Researcher: How does a nanobody grip a patch of strands where greasy leucine and methionine side chains lie among positively charged lysine and arginine? The target is a bacterial PilZ domain-containing protein.

Target sequence: MADSVDSMEKRRHQRRKVKITALLKMGIYLSGRGYAKDISLSGMCLVAPNLFKFIKQSQINDYLGAHIRIMFPSHALTVTGTLVRIDSAKGEGALAITNTSNDDAWQNICSG

Starting nanobody: EVQLVESGGGLVQAGGSLRLSCVASGIFDELDFDAWYRQPPGNERDWVATILGDLIDSADSVKGRFTVSRDNAKNTLYLQMNSLEPEDTATYYCWDLQHDIWGQGTLVTVSS

Modelled complex:
Amino acid sequence: MADSVDSMEKRRHQRRKVKITALLKMGIYLSGRGYAKDISLSGMCLVAPNLFKFIKQSQINDYLGAHIRIMFPSHALTVTGTLVRIDSAKGEGALAITNTSNDDAWQNICSG
Amino acid sequence: EVQLVESGGGLVQAGGSLRLSCVASGIFDELDFDAWYRQPPGNERDWVATILGDLIDSADSVKGRFTVSRDNAKNTLYLQMNSLEPEDTATYYCWDLQHDIWGQGTLVTVSS
Repeated sequence: MADSVDSMEKRRHQRRKVKITALLKMGIYLSGRGYAKDISLSGMCLVAPNLFKFIKQSQINDYLGAHIRIMFPSHALTVTGTLVRIDSAKGEGALAITNTSNDDAWQNICSG
Repeated sequence: EVQLVESGGGLVQAGGSLRLSCVASGIFDELDFDAWYRQPPGNERDWVATILGDLIDSADSVKGRFTVSRDNAKNTLYLQMNSLEPEDTATYYCWDLQHDIWGQGTLVTVSS
């Protein structure tokens, strides 16, 4: 019982290295182009310097929890999540996924 | 229920221009992505361009030649295609990402 639940959680968090072009919208009017550098069923890390490098260290907590919408053009797929970490020096953000437009397609992309 | 109808395709010589239209029936949500894709004969569907509010982006192969725009009062998405090349020959589809709905397509044939 506990092993089965732990195994499903590990698969939900298992990260796959990728480079998938993404179009992003964060907050009210912040948008830009970047890419996902790793993905899992539950989250991803986005590289988007035009959004994340301009967030000052003192502002990071103001953006945590913000909704972010992602479109992956190569897969005709959208993902929505909340921003859980910002590395402004690297121009990166991590998000926890809350929705996809096609869960089966997302699972397939994460499986490789 | 939302439906999308593409129009404006046809036969054009290389170097020519066409303007495609995608008319939505029903109510658009202006806060989501809208996109153009194309499917060349015998090939998979490829991304062309996306609009989300002020964010506009396009595939490298059409950058500078194709422009996406939107008229919300008419529920219409446009694709202006200039400097057409034979490699642009495809059926062009619009995609409403919020509803995950595609139009039926409009054929563009570019002759050399």

Modeller: The structures and binding effects here all come from computation, not measurement. Numbering runs sequentially along each chain, without an antibody scheme. At the start, nanobody F33, Y37, T50, W95 and L97 gather around target M71, while nanobody D32 and D57 form salt bridges with target R69 and R33.

Researcher: The first round combines L31->Y in CDR1 with T50->S in CDR2. L31 grazes target K25, and T50 rests against target L23 and M71.

Modeller: The pair is predicted to diminish binding sharply, leaving no reliable pose. Serine lacks threonine's methyl group and tyrosine adds bulk, so either could be responsible.

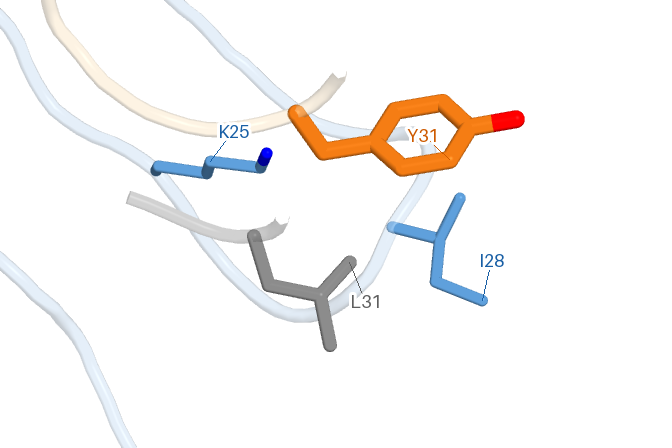
L31->Y near target K25 and I28, with the old side chain gray, the new one orange and target residues blue. Here and below, any dashes link polar atoms that lie close in one sampled model; the text goes by what most predictions agree on, which may be fewer bonds.

Researcher: What about L55->I with D57->L in CDR2? L55 touches target S31, while D57 meets target L23 and pairs with R33.

Modeller: This variant is predicted to bind far more weakly, and its placement is uncertain. Leucine cannot form the salt bridge, though the isoleucine may also contribute.

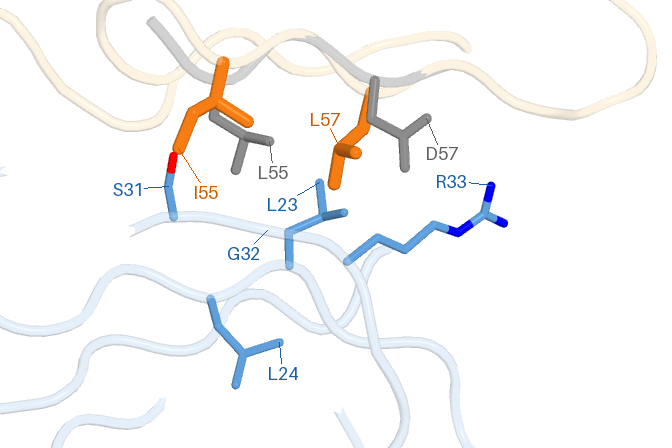
D57->L and L55->I, laid onto the earlier design's pose, with target L23, S31 and R33.

Researcher: And F33->W in CDR1, where phenylalanine lies against target L23 and M71?

Modeller: That is predicted to boost binding, and it becomes the current lead. Tryptophan keeps those contacts and reaches target K25, R69 and I70, while nanobody D32 switches its salt bridge from R69 to K25. The broader ring probably helps by covering the hydrocarbon stems of the charged residues.

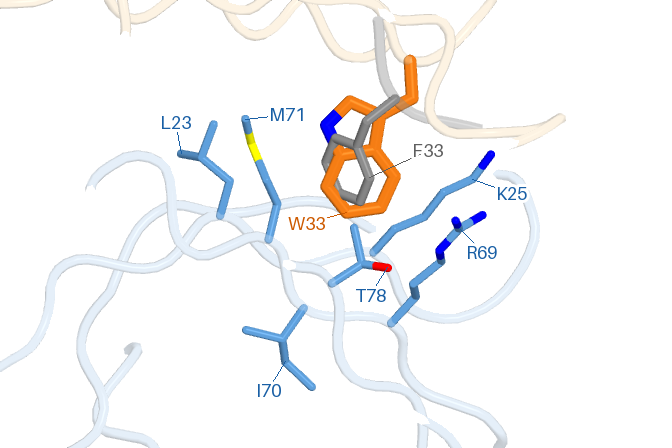
F33->W with target L23, K25, R69, I70 and M71.

Researcher: Take W33->Y with W95->Y. W33 spans that patch, and W95 in CDR3 covers target M71, A76, L77 and T78.

Modeller: Together they are predicted to diminish binding greatly, and no dependable pose emerges. Both rings become smaller and gain a hydroxyl, which may suit these greasy contacts poorly.

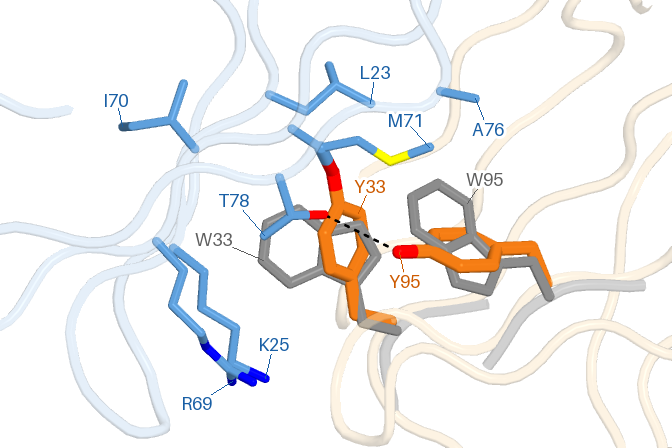
W33->Y and W95->Y with target L23, M71, A76 and T78.

Researcher: How does L55->V fare? In the current lead, L55 lies against target G32.

Modeller: It is predicted to bind more weakly. Valine touches target S31 instead, and its shorter, branched side chain may fit this strand less well.

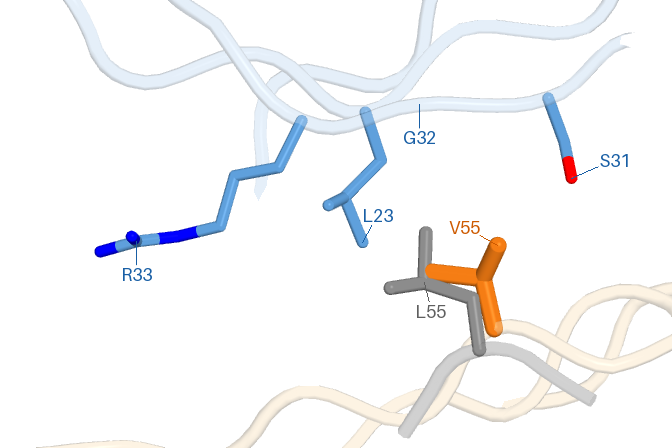
L55->V with target L23, S31, G32 and R33.

Researcher: Consider W33->Y alone, replacing the ring that touches target L23, K25, R69, I70 and M71.

Modeller: The model predicts much weaker binding. Tyrosine stays against K25 and R69 and hydrogen bonds to K25, but leaves the other partners. Nanobody L97 also loses its backbone hydrogen bond to target R69. Since phenylalanine is workable here, the hydroxyl may be an awkward fit.

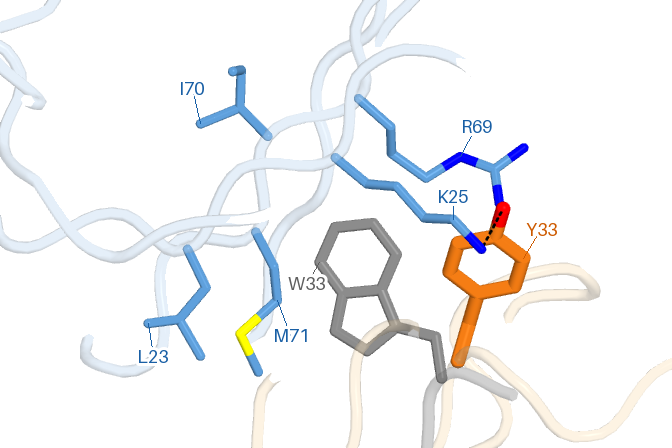
W33->Y with target L23, K25, R69, I70 and M71.

Researcher: Suppose W33->A replaces that same ring, alongside L52->F in CDR2, where leucine meets target K25 and S31.

Modeller: Predicted binding is about unchanged, so the current lead stays. Alanine only brushes target R69, but F52 spreads over target L23, L24, K25, R69 and M71. It appears to take over much of the tryptophan's surface from another loop.

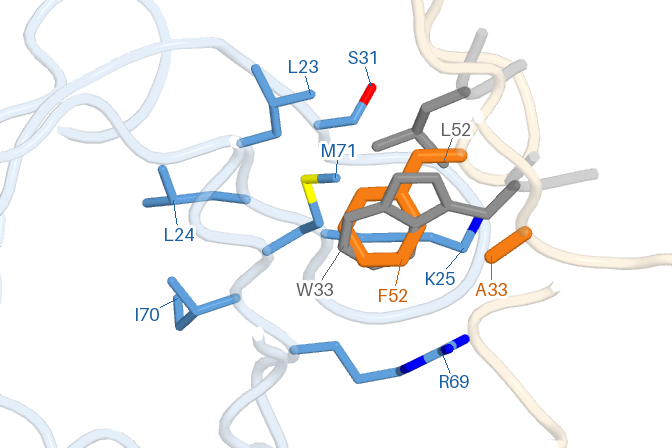
L52->F and W33->A with target L23, L24, K25, R69 and M71.

Researcher: What happens with D57->G, at the aspartate contacting target L23 and R33?

Modeller: It is predicted to diminish binding severely. Glycine makes no lasting target contact. Losing both the salt bridge and the packing probably hurts, as might the extra backbone flexibility.

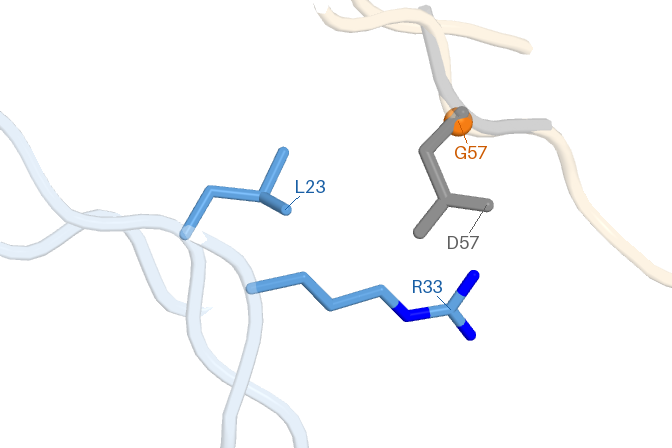
D57->G with target L23 and R33.

Researcher: This round pairs D32->E with W95->R. D32 bridges to target K25, and W95 covers target M71 and A76 through T78.

Modeller: Far weaker binding is predicted, without a trustworthy pose. Glutamate keeps the charge, while arginine puts a new one against a largely nonpolar surface. That makes arginine the likelier cause, though the pair cannot establish it.

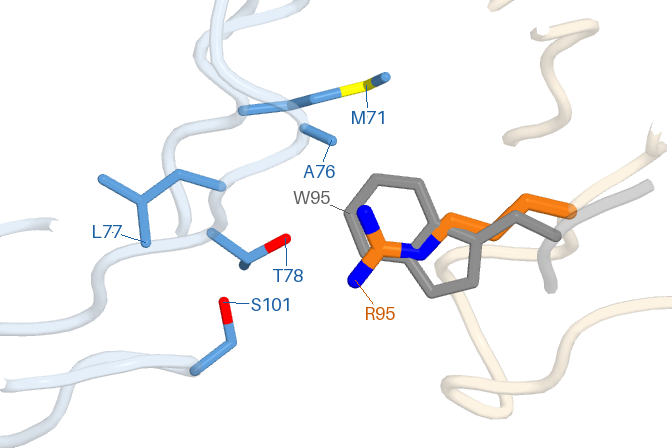
W95->R with target M71, A76, L77, T78 and S101.

Researcher: How about L52->W with D57->A? L52 touches target K25 and S31, and D57 touches target L23 and R33.

Modeller: Binding is predicted to stay roughly level, and neither swap is kept. W52 covers target L23, L24, K25 and R69, as nanobody W33 leaves L23 and K25. A57 still touches L23. The salt bridge therefore seems dispensable in this setting, perhaps because alanine retains some packing and the new ring compensates.

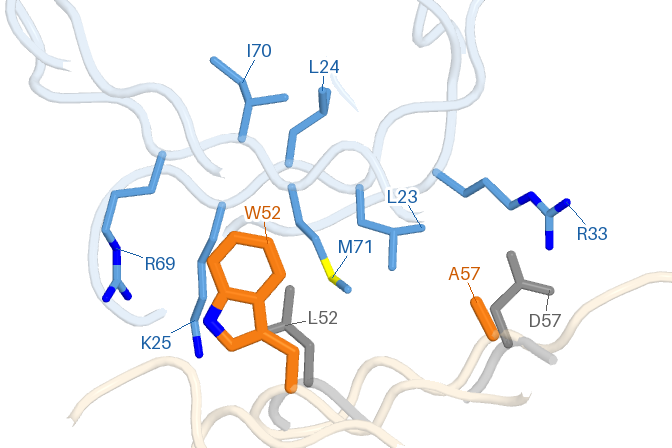
L52->W and D57->A with target L23, L24, K25, R33 and R69.

Researcher: Then take D57->Y, at the partner of target L23 and R33, with W95->M, at the ring over target M71 and A76 through T78.

Modeller: The combination is predicted to bind much more weakly, and its pose is unresolved. It gives up both a charge pair and a broad ring, whose costs cannot be separated here.

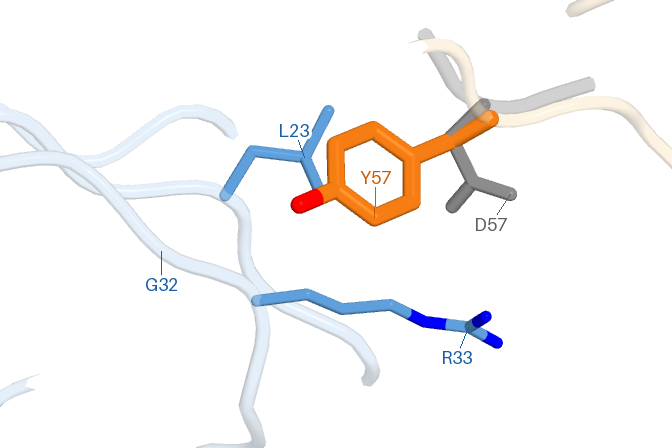
D57->Y with target L23, G32 and R33.

Researcher: A35 in CDR1 makes only glancing contact with target M71. What does A35->L do?

Modeller: It is predicted to diminish binding steeply, with no convincing placement. Several nanobody side chains already surround M71, so there may be no room for leucine.

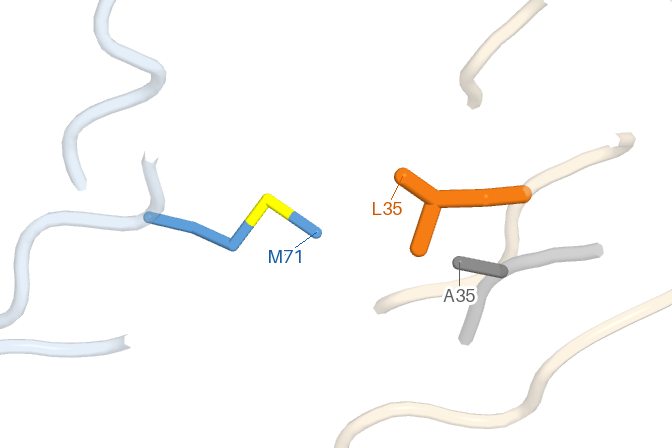
A35->L with target M71.

Researcher: Consider W33->M with L52->I. W33 touches target L23, K25, R69, I70 and M71, and L52 touches K25 and S31.

Modeller: This pair is predicted to bind more tightly and becomes the current lead. M33 lies against K25 and R69, I52 against L23 and K25, and nanobody L55 now reaches target L23 too. A flexible methionine may let the neighbouring side chains settle better, but neither swap can be credited alone.

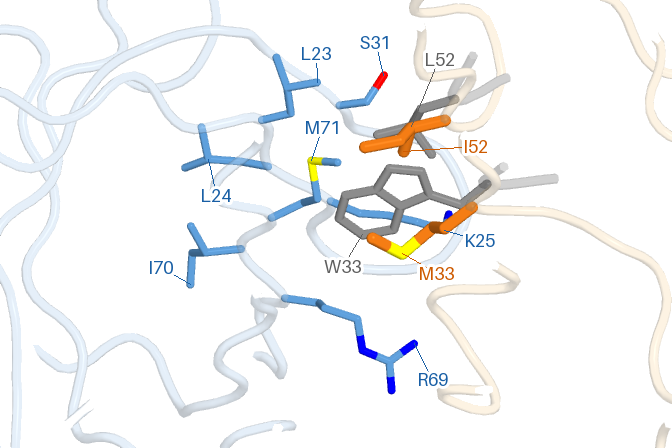
W33->M and L52->I with target L23, K25, S31, R69 and M71.

Researcher: What of D34->M in CDR1 with Q98->N in CDR3? D34 has no persistent target contact, and Q98 skims target R69.

Modeller: They are predicted to boost binding, so both join the current lead. N98 hydrogen bonds to R69, and backbone hydrogen bonds form from nanobody L97 to target R69 and from nanobody I52 to target S31. The shorter amide may be better positioned. M34 makes no regular target contact, so any contribution from it is unexplained.

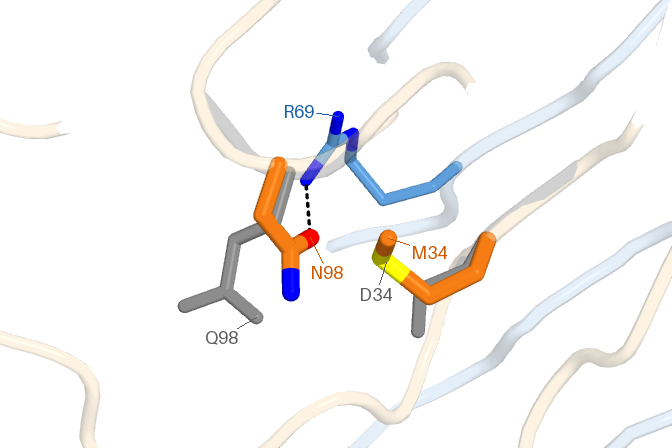
Q98->N and D34->M with target R69.

Researcher: Now E30->Y in CDR1 comes with W95->R. E30 has no stable target partner, while W95 covers target M71 and A76 through T78.

Modeller: A large drop in binding is predicted. Y30 finds no partner either. R95 hydrogen bonds to the backbone of target A76 but loses the ring's packing, and nanobody Y37 loses its hydrogen bond to the backbone of target P73. Arginine probably substitutes poorly for a broad nonpolar surface.

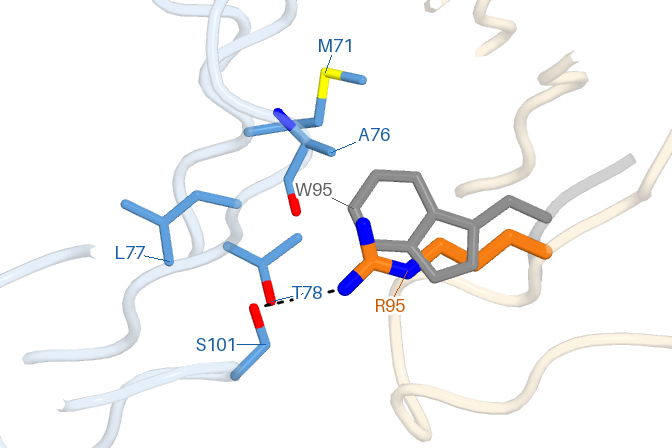
W95->R with target M71, A76, L77, T78 and S101.

Researcher: And T50->I with N98->S? T50 sits against target L23 and M71, and N98 hydrogen bonds to target R69.

Modeller: This variant is predicted to bind far more weakly. I50 adds contact with target P73 and S98 still bonds to R69, yet the backbone hydrogen bonds from nanobody I52 and L97 disappear. The bulkier isoleucine may shift the fit, although serine could share the blame.

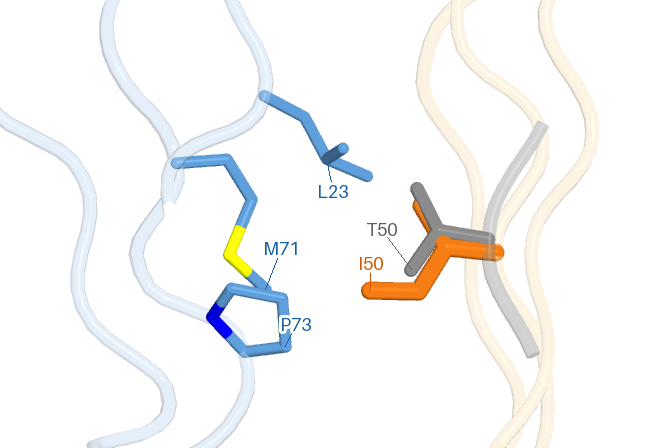
T50->I with target L23, M71 and P73.

Researcher: What about W95->V with L97->Y in CDR3? W95 covers target M71 and A76 through T78. L97 touches M71 and T78, and its backbone bonds to target R69.

Modeller: The swaps are predicted to diminish binding heavily. Valine loses steady contact with the target, and tyrosine keeps only M71. The loop probably no longer covers enough of this patch.

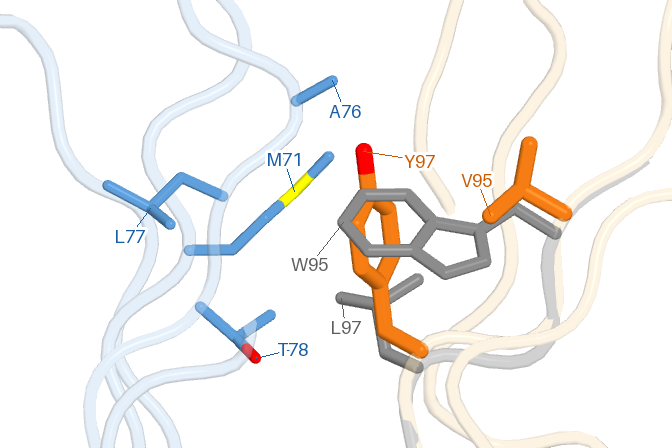
L97->Y and W95->V with target M71, A76, L77 and T78.

Researcher: Which design comes out best overall?

Modeller: The one carrying F33->M, D34->M, L52->I and Q98->N. It is predicted to bind far more tightly than the start, with a confidently modelled interface.

Final nanobody: EVQLVESGGGLVQAGGSLRLSCVASGIFDELDMMAWYRQPPGNERDWVATIIGDLIDSADSVKGRFTVSRDNAKNTLYLQMNSLEPEDTATYYCWDLNHDIWGQGTLVTVSS

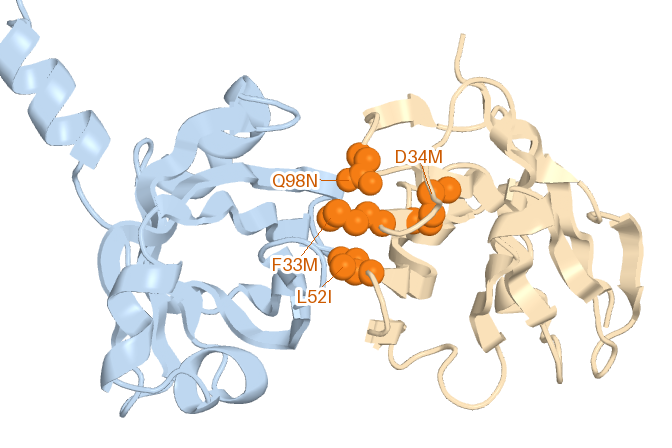
The final complex, with the target pale blue, the nanobody pale orange and side chains that differ from the start as orange spheres.

Researcher: So what does this target want from a binder?

Modeller: The predictions favor close nonpolar packing around target M71 and L23, from nanobody Y37, T50, W95 and L97, with W47 and W102 covering target P73 and A76. Every variant lacking W95 fares far worse, although each carries another swap. Nanobody positions 33 and 52 appear to share the surface around target K25, with methionine and isoleucine the best pairing tried, and leucine suits position 55 better than valine.

The favored design meets the positive charges with polar partners: nanobody D32 for target K25, D57 for R33 and N98 for R69, supported by backbone hydrogen bonds from I52 and L97. The predictions argue against tyrosine at nanobody position 33, leucine at 35 and glycine at 57, and suggest caution in replacing T50 or W95.